Q: The target is an EAL domain-containing protein from Sphingomonadales.

Target sequence: MEIRRLDLDVAIYRDRVQVTDRVTGKFVDQRADYPFSSATNIIAEPRFLEDTLVKAIRQMLEGGFSLRHPIAHVIASELPLSPTQKMQVETCLREAGMGEIVFDL

Starting minibinder: DEERERRIAELGDINNLLFMAATDTRRGYKRLVRRQGHPIRADYRRYRRTMNTLEERSDIVNRMILELDAQQ

The two are predicted to dock like this:
């Protein structure tokens, strides 16, 4: 048996994220404690998006995975993400513990 | 058997703690740099040493899980 890696789908909504484990189907819908979005900028406060992702990802933790291989697939966003916003999302996910970030938008 | 499965579950809990500690360490370093306005080499080295230790501990825990699972 190989240690399975954490393999997540991430959807970003205004002031909320949804995270799904690709293997088990476990689902978390995490509301931000502090708003990270504005009317025209889904990521007005990247630090609060990061907090929200940390909180969501911690709920997804199961034993037997490697810290070196966690993968996040960004599969949806309520508003289109600019190249700068994609970098912000990637940074937030890396800070939350993801080792590889894939955008599938 | 039952004890092997319990030992694997305990090691998995340790992996979860290591993951959270690594996240806290990374975010803590980011806050330190922001507070000081710039990175400091000694702080970065200390941060990297901590991160490397956590990664090494996770590698050990993962190996122990694999070894226990192989003892069918």
């Amino acid at each position: 048996m190989e240690i399975r890696r954490l393999d997540l789908d991430v959807a970003i909504y205004r002031d909320r994220v949804q995270v799904t484990d690709r293997v088990t189907g476990k689902f978390v819908d995490q509301r931000a404690d502090y708003p990270f979005s504005s009317a025209t900028n889904i990521i007005a406060e990247p630090r609060f998006l990061e907090d929200t992702l940390v909180k969501a990802i911690r709920q997804m933790l199961e034993g037997g995975f490697s810290l070196r291989h966690p993968i996040a697939h960004v599969i949806a966003s309520e508003l289109p993400l600019s190249p700068t916003q994609k970098m912000q999302v990637e940074t937030c996910l890396r800070e939350a513990g993801m080792g590889e970030i894939v955008f599938d938008l | 058997d039952e004890e092997r499965e319990r030992r694997i579950a305990e090691l998995g809990d340790i992996n979860n703690l290591l993951f959270m500690a690594a996240t806290d360490t990374r975010r803590g370093y980011k806050r330190l740099v922001r507070r000081q306005g710039h990175p400091i080499r000694a702080d970065y080295r200390r941060y990297r040493r901590t991160m490397n230790t956590l990664e090494e501990r996770s590698d050990i825990v993962n190996r122990m899980i694999l070894e226990l699972d192989a003892q069918q």

A: Every structure and binding effect here, however believable, is computed rather than measured.

Q: What does M to Y at position 20, in the binder's first helix, do?

A: By the model, binding is about as likely as before, so the start remains the template, the best design so far. Like methionine, tyrosine rests against target R58 and L61 and hydrogen-bonds to R58 through its backbone. The ring seems to add little.

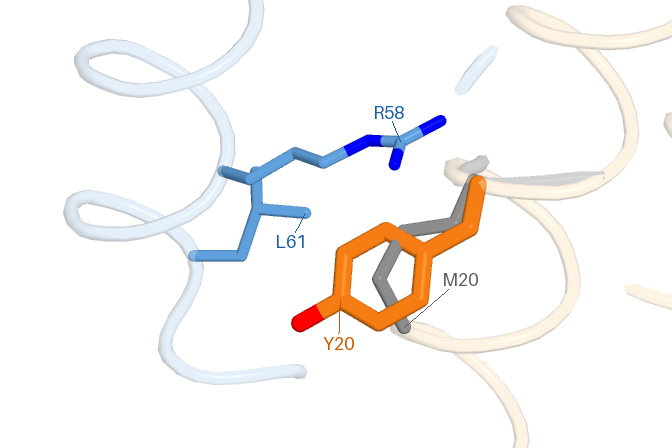
M to Y at position 20, with the old side chain gray, the new one orange, and target R58 and L61 blue. Dashes in these pictures mark polar contacts in a single prediction; the text goes by what most predictions agree on, which may be fewer bonds.

Q: And G to E at position 12, earlier in that helix?

A: The predicted chance of binding holds level, and the template stays. Glycine only grazes target G63 and G64. Glutamate makes fuller contact with G64, but its charge finds no partner in this loop.

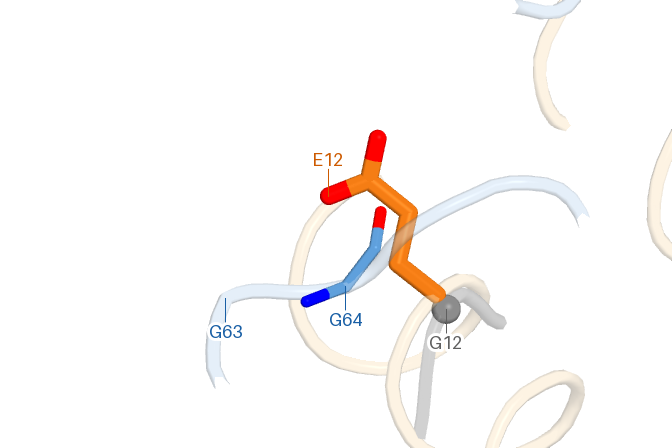
G to E at position 12, beside target G63 and G64.

Q: What about N to W at position 16?

A: This design is less likely to bind, by the model, and is set aside. Tryptophan keeps asparagine's contact with target L61 and adds hydrogen bonds to the backbone of R58 and L61. However, binder M20 loses its hold on L61, so the bulky ring may crowd its neighbor.

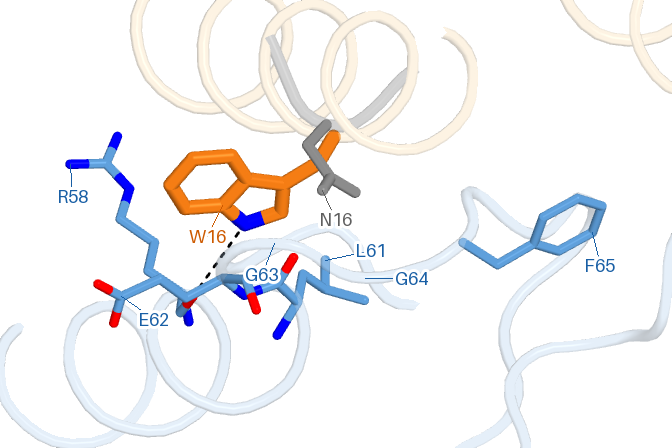
N to W at position 16, with target R58 and L61 through F65.

Q: In the second helix, how does E to H at position 55 fare?

A: The model sees no real difference, and glutamate stays. Neither side chain touches the target consistently in this comparison, which may be why the charge matters little.

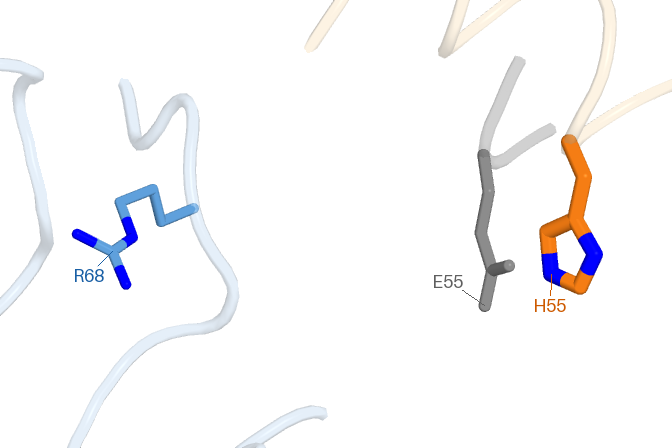
E to H at position 55, with target R68.

Q: What happens with M to N at position 20?

A: Binding becomes more likely, by the model, and this design is the new template. Asparagine gives up methionine's contact with target L61, but keeps the backbone hydrogen bond to R58 and adds one from its side chain. A small amide plausibly suits that charged arginine.

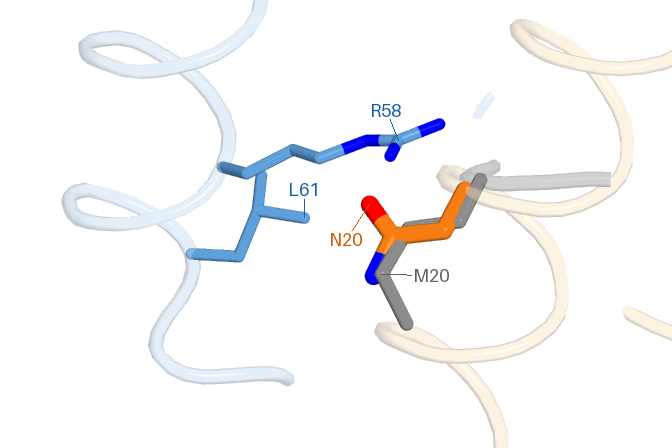
M to N at position 20, facing target R58 and L61.

Q: How about D to E at position 69, near the end of the second helix?

A: The model rates this more likely to bind, so E69 joins N20 in the template. Aspartate lies against target M1, whereas glutamate has no lasting contact. Elsewhere, binder N62 gains a hydrogen bond to the backbone of target F65, and binder N16 loses one to target G63. These exchanges do not clearly explain the gain.

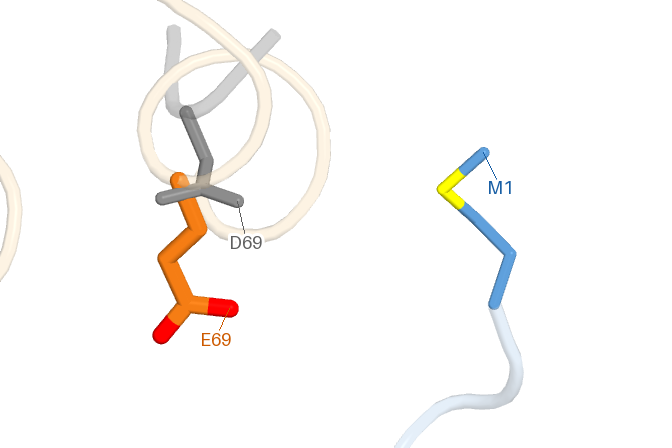
D to E at position 69, with target M1.

Q: What comes of N to L at position 20?

A: It is far less likely to bind, by the model, and asparagine stays. Leucine touches target L61 as well as R58, but the backbone hydrogen bond to R58 disappears, as does the bond from binder N16 to the backbone of target L61. In this template, the added nonpolar contact apparently cannot replace them.

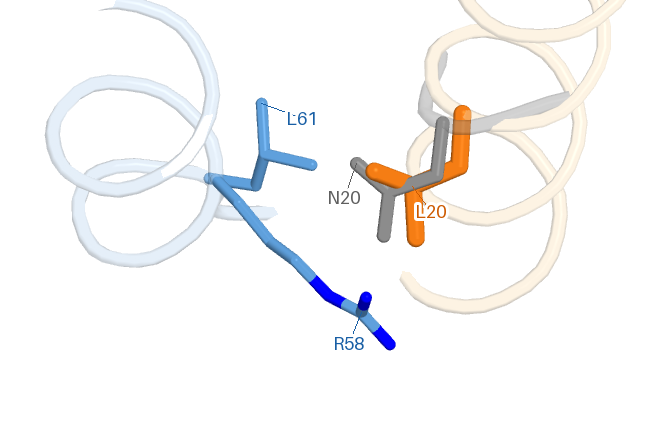
N to L at position 20, alongside target R58 and L61.

Q: And N to L at position 15, in the first helix?

A: The modelled likelihood of binding falls sharply, leaving the template as it is. Asparagine hydrogen-bonds to the backbone of target F65, which leucine's side chain cannot do; it leans on G64 instead. Binder N62 also loses its bond to F65, and binder F19 parts from target F65 and M98. The amide may help hold the target loop in this arrangement.

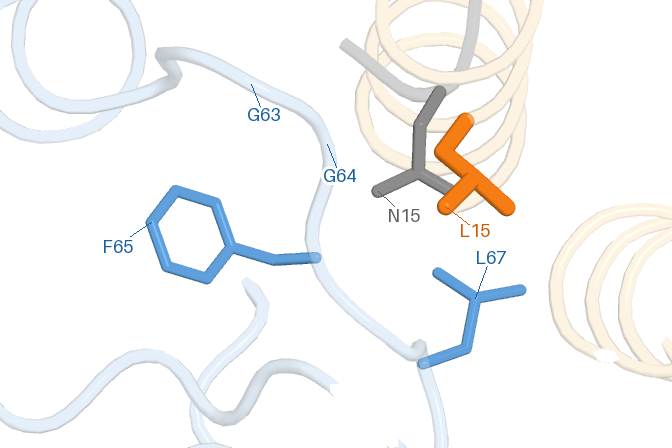
N to L at position 15, with target G63, G64, F65 and L67.

Q: Further along that helix, what does K to G at position 30 do?

A: It makes binding much less likely, by the model, so lysine stays. Lysine lies against target E95, which glycine hardly reaches, and new contacts between binder R26 and target R94 do not compensate. Removing a positive charge beside an acidic residue probably hurts, and glycine may also loosen the helix.

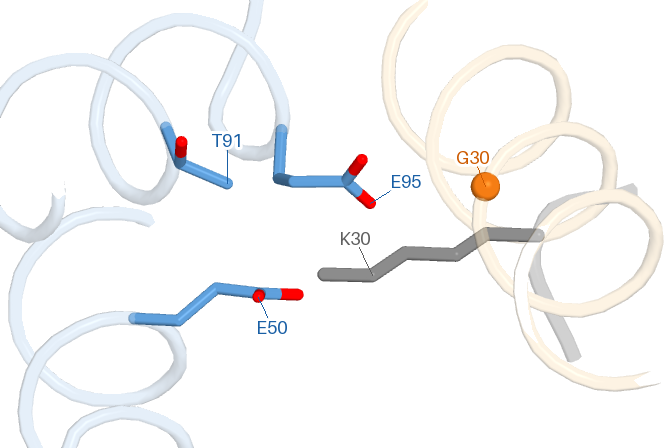
K to G at position 30, with target E50, T91 and E95.

Q: Suppose a design combines E to L at position 5, N to L at position 15, N to F at position 20 and K to R at position 30?

A: That combination is less likely to bind, by the model, and is not kept. Position 5 stays clear of the target, while binder L15 trades the hydrogen bond to target F65 for contact with L67. Binder F20 adds contact with target L61, and binder R30 forms salt bridges with target E50 and E95. The binder also shifts, drawing its F19 away from target L6, F65 and L67. No single substitution can be blamed.

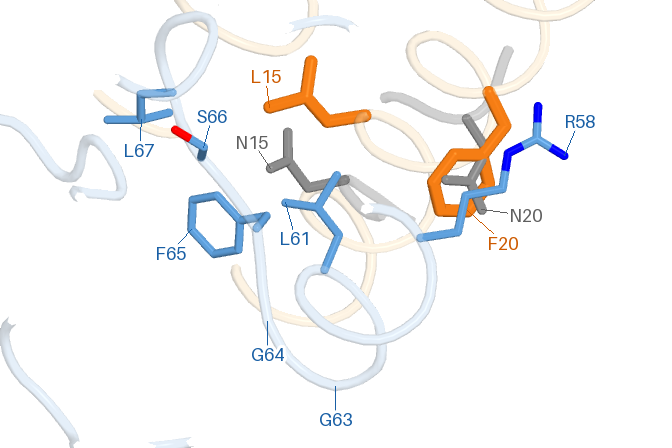
N to L at position 15 and N to F at position 20, with target R58, L61 and G63 through L67.

Q: What about N to L at position 15, F to W at position 19, T to V at position 23 and E to R at position 56 together?

A: The model finds binding far less likely, and the template stands. Binder L15 again lacks the bond to target F65. Binder W19 keeps target I57, L61 and G97 and gains A96, but loses L6, F65, L67 and M98. Binder V23, with no hydroxyl, loses the hydrogen bond to target A96, along with contact with V54. Binder R56 has no stable partner, and as the binder moves, its E55 and D59 lose salt bridges to target R68. Any of these could contribute.

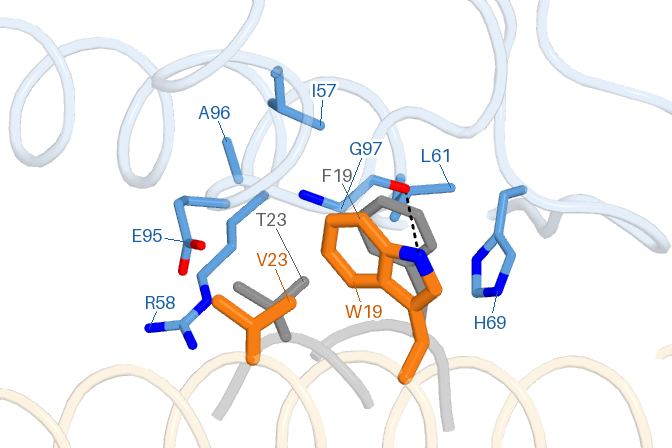
F to W at position 19 and T to V at position 23, with target I57, R58, L61, H69 and E95 through G97.

Q: How does R to E at position 26, in the first helix, turn out?

A: Predicted binding is much less likely, so arginine stays. It sits against target E95, whereas glutamate only brushes R94 and E95, and binder T23 loses contact with target V54. Repulsion between the two glutamates is a reasonable explanation.

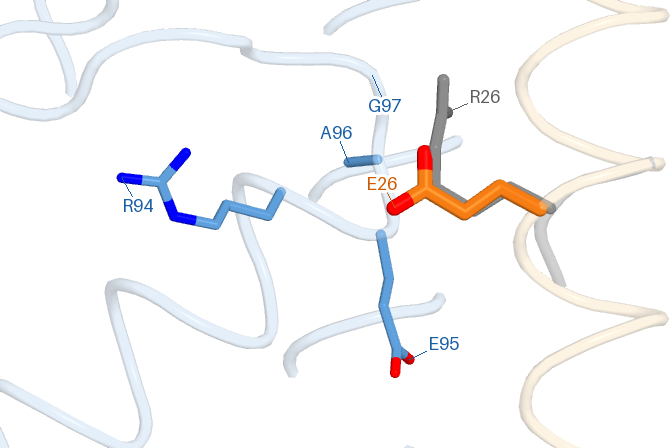
R to E at position 26, near target R94 through G97.

Q: And E to L at position 5, N to L at position 15, N to L at position 20 and E to D at position 69, all at once?

A: This design is more likely to bind, by the model, and becomes the template. Positions 5 and 69, previously free, now meet target M1 and I3 respectively. Binder L15 only skims target F65 and S66, and binder L20 rests on target R58 without a hydrogen bond. The binder resettles, bringing its I8 against target M1, I3 and F65, while its F19 leaves target L6, F65 and L67.

The leucines at 15 and 20 each do badly alone, so the new nonpolar contacts may offset their cost. L5 also appears in an unfavorable combination, however, and the credit belongs to the set.

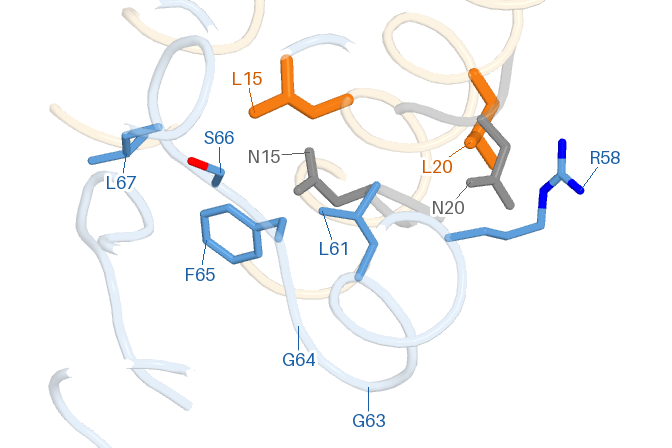
N to L at positions 15 and 20, with target R58, L61 and G63 through L67.

Q: What does R to K at position 27, in the first helix, change?

A: By the model, binding is about equally likely, and arginine stays. Lysine keeps the salt bridge to target D51 but loses the one to E50 and the contact with V54. Meanwhile, binder K30 gains a salt bridge to target E95, which may balance the loss.

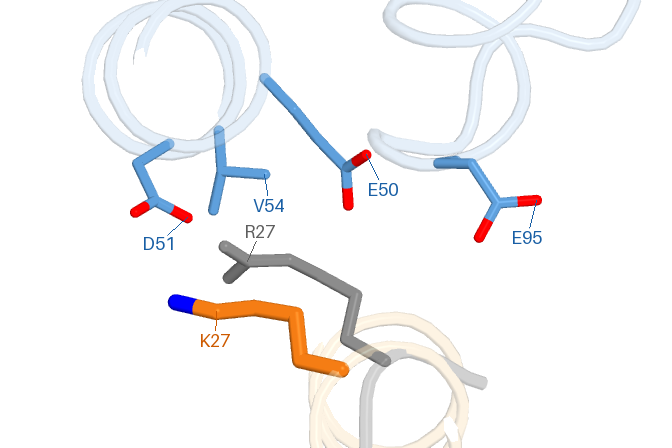
R to K at position 27, with target E50, D51, V54 and E95.

Q: How about I to M at position 65, in the second helix?

A: The chance of binding drops steeply in the model, so isoleucine stays. It nestles against target F65 and L67, while methionine touches I3 and F65. Binder I8 loses target F65, and binder F19 loses target H69 and P70. The branched, less flexible side chain may fit this loop better.

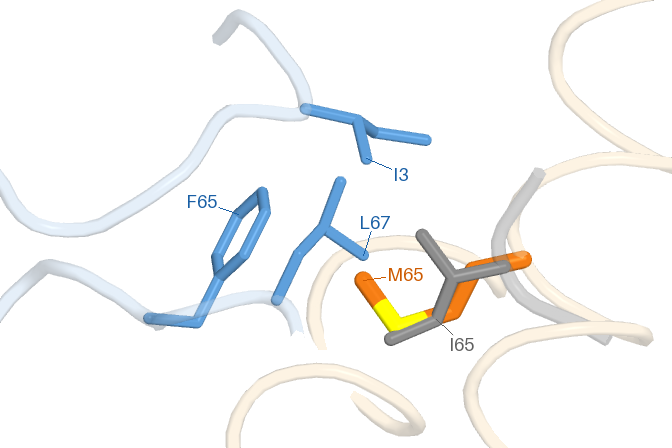
I to M at position 65, among target I3, F65 and L67.

Q: And F to L at position 19, in the first helix?

A: That design is far less likely to bind, by the model, and is not kept. Phenylalanine spans target I57, L61, H69, P70 and G97, while leucine reaches only L61. Binder L5 also loses target M1. Leucine seems too small to fill the site.

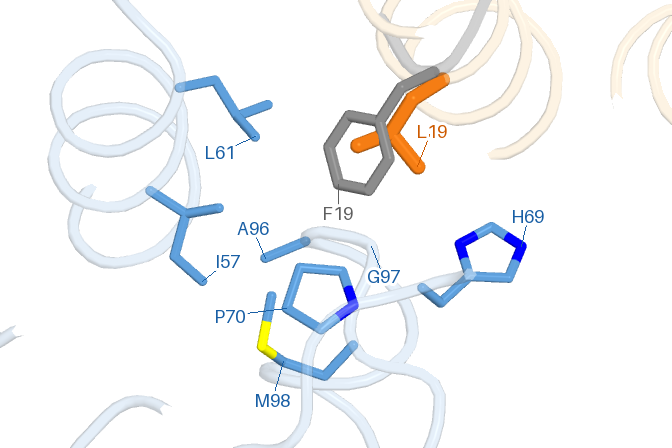
F to L at position 19, with target I57, L61, H69, P70 and A96 through M98.

Q: Which design ranks highest overall?

A: The one with leucine at positions 5, 15 and 20 and the starting aspartate at 69. By the model, it is far more likely to bind than the start, and its interface is predicted with confidence.

Its sequence: DEERLRRIAELGDILNLLFLAATDTRRGYKRLVRRQGHPIRADYRRYRRTMNTLEERSDIVNRMILELDAQQ

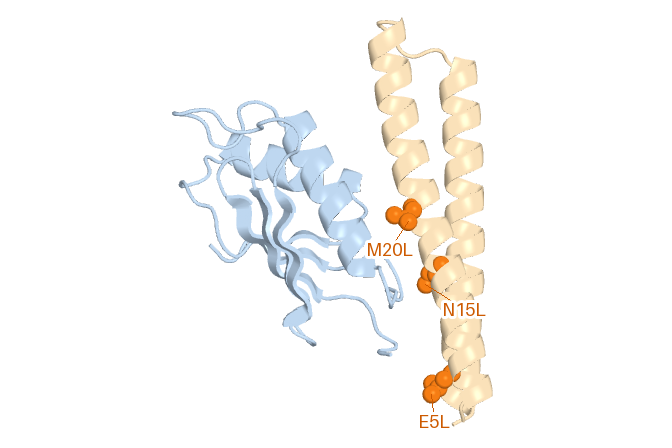
The whole final complex, with the target pale blue, the binder pale orange, and side chains that differ from the start as orange spheres.

Q: What does this target want from a binder?

A: The predictions favor a nonpolar core: phenylalanine at 19 against target I57 and L61, isoleucine at 65 against target F65 and L67, and binder L5 and I8 by the target's N-terminus. Beside it, they favor positive side chains at 26, 27 and 30, facing target E50, D51 and E95. Binder D24 pairs with target R58, and a small amide at 16 bonds to the target's backbone.

They disfavor tryptophan at 16, leucine at 19, glutamate at 26, glycine at 30 and methionine at 65. Positions 15 and 20 depend on context: asparagine is favored when either changes alone, and leucine only within a combination that seats the binder differently.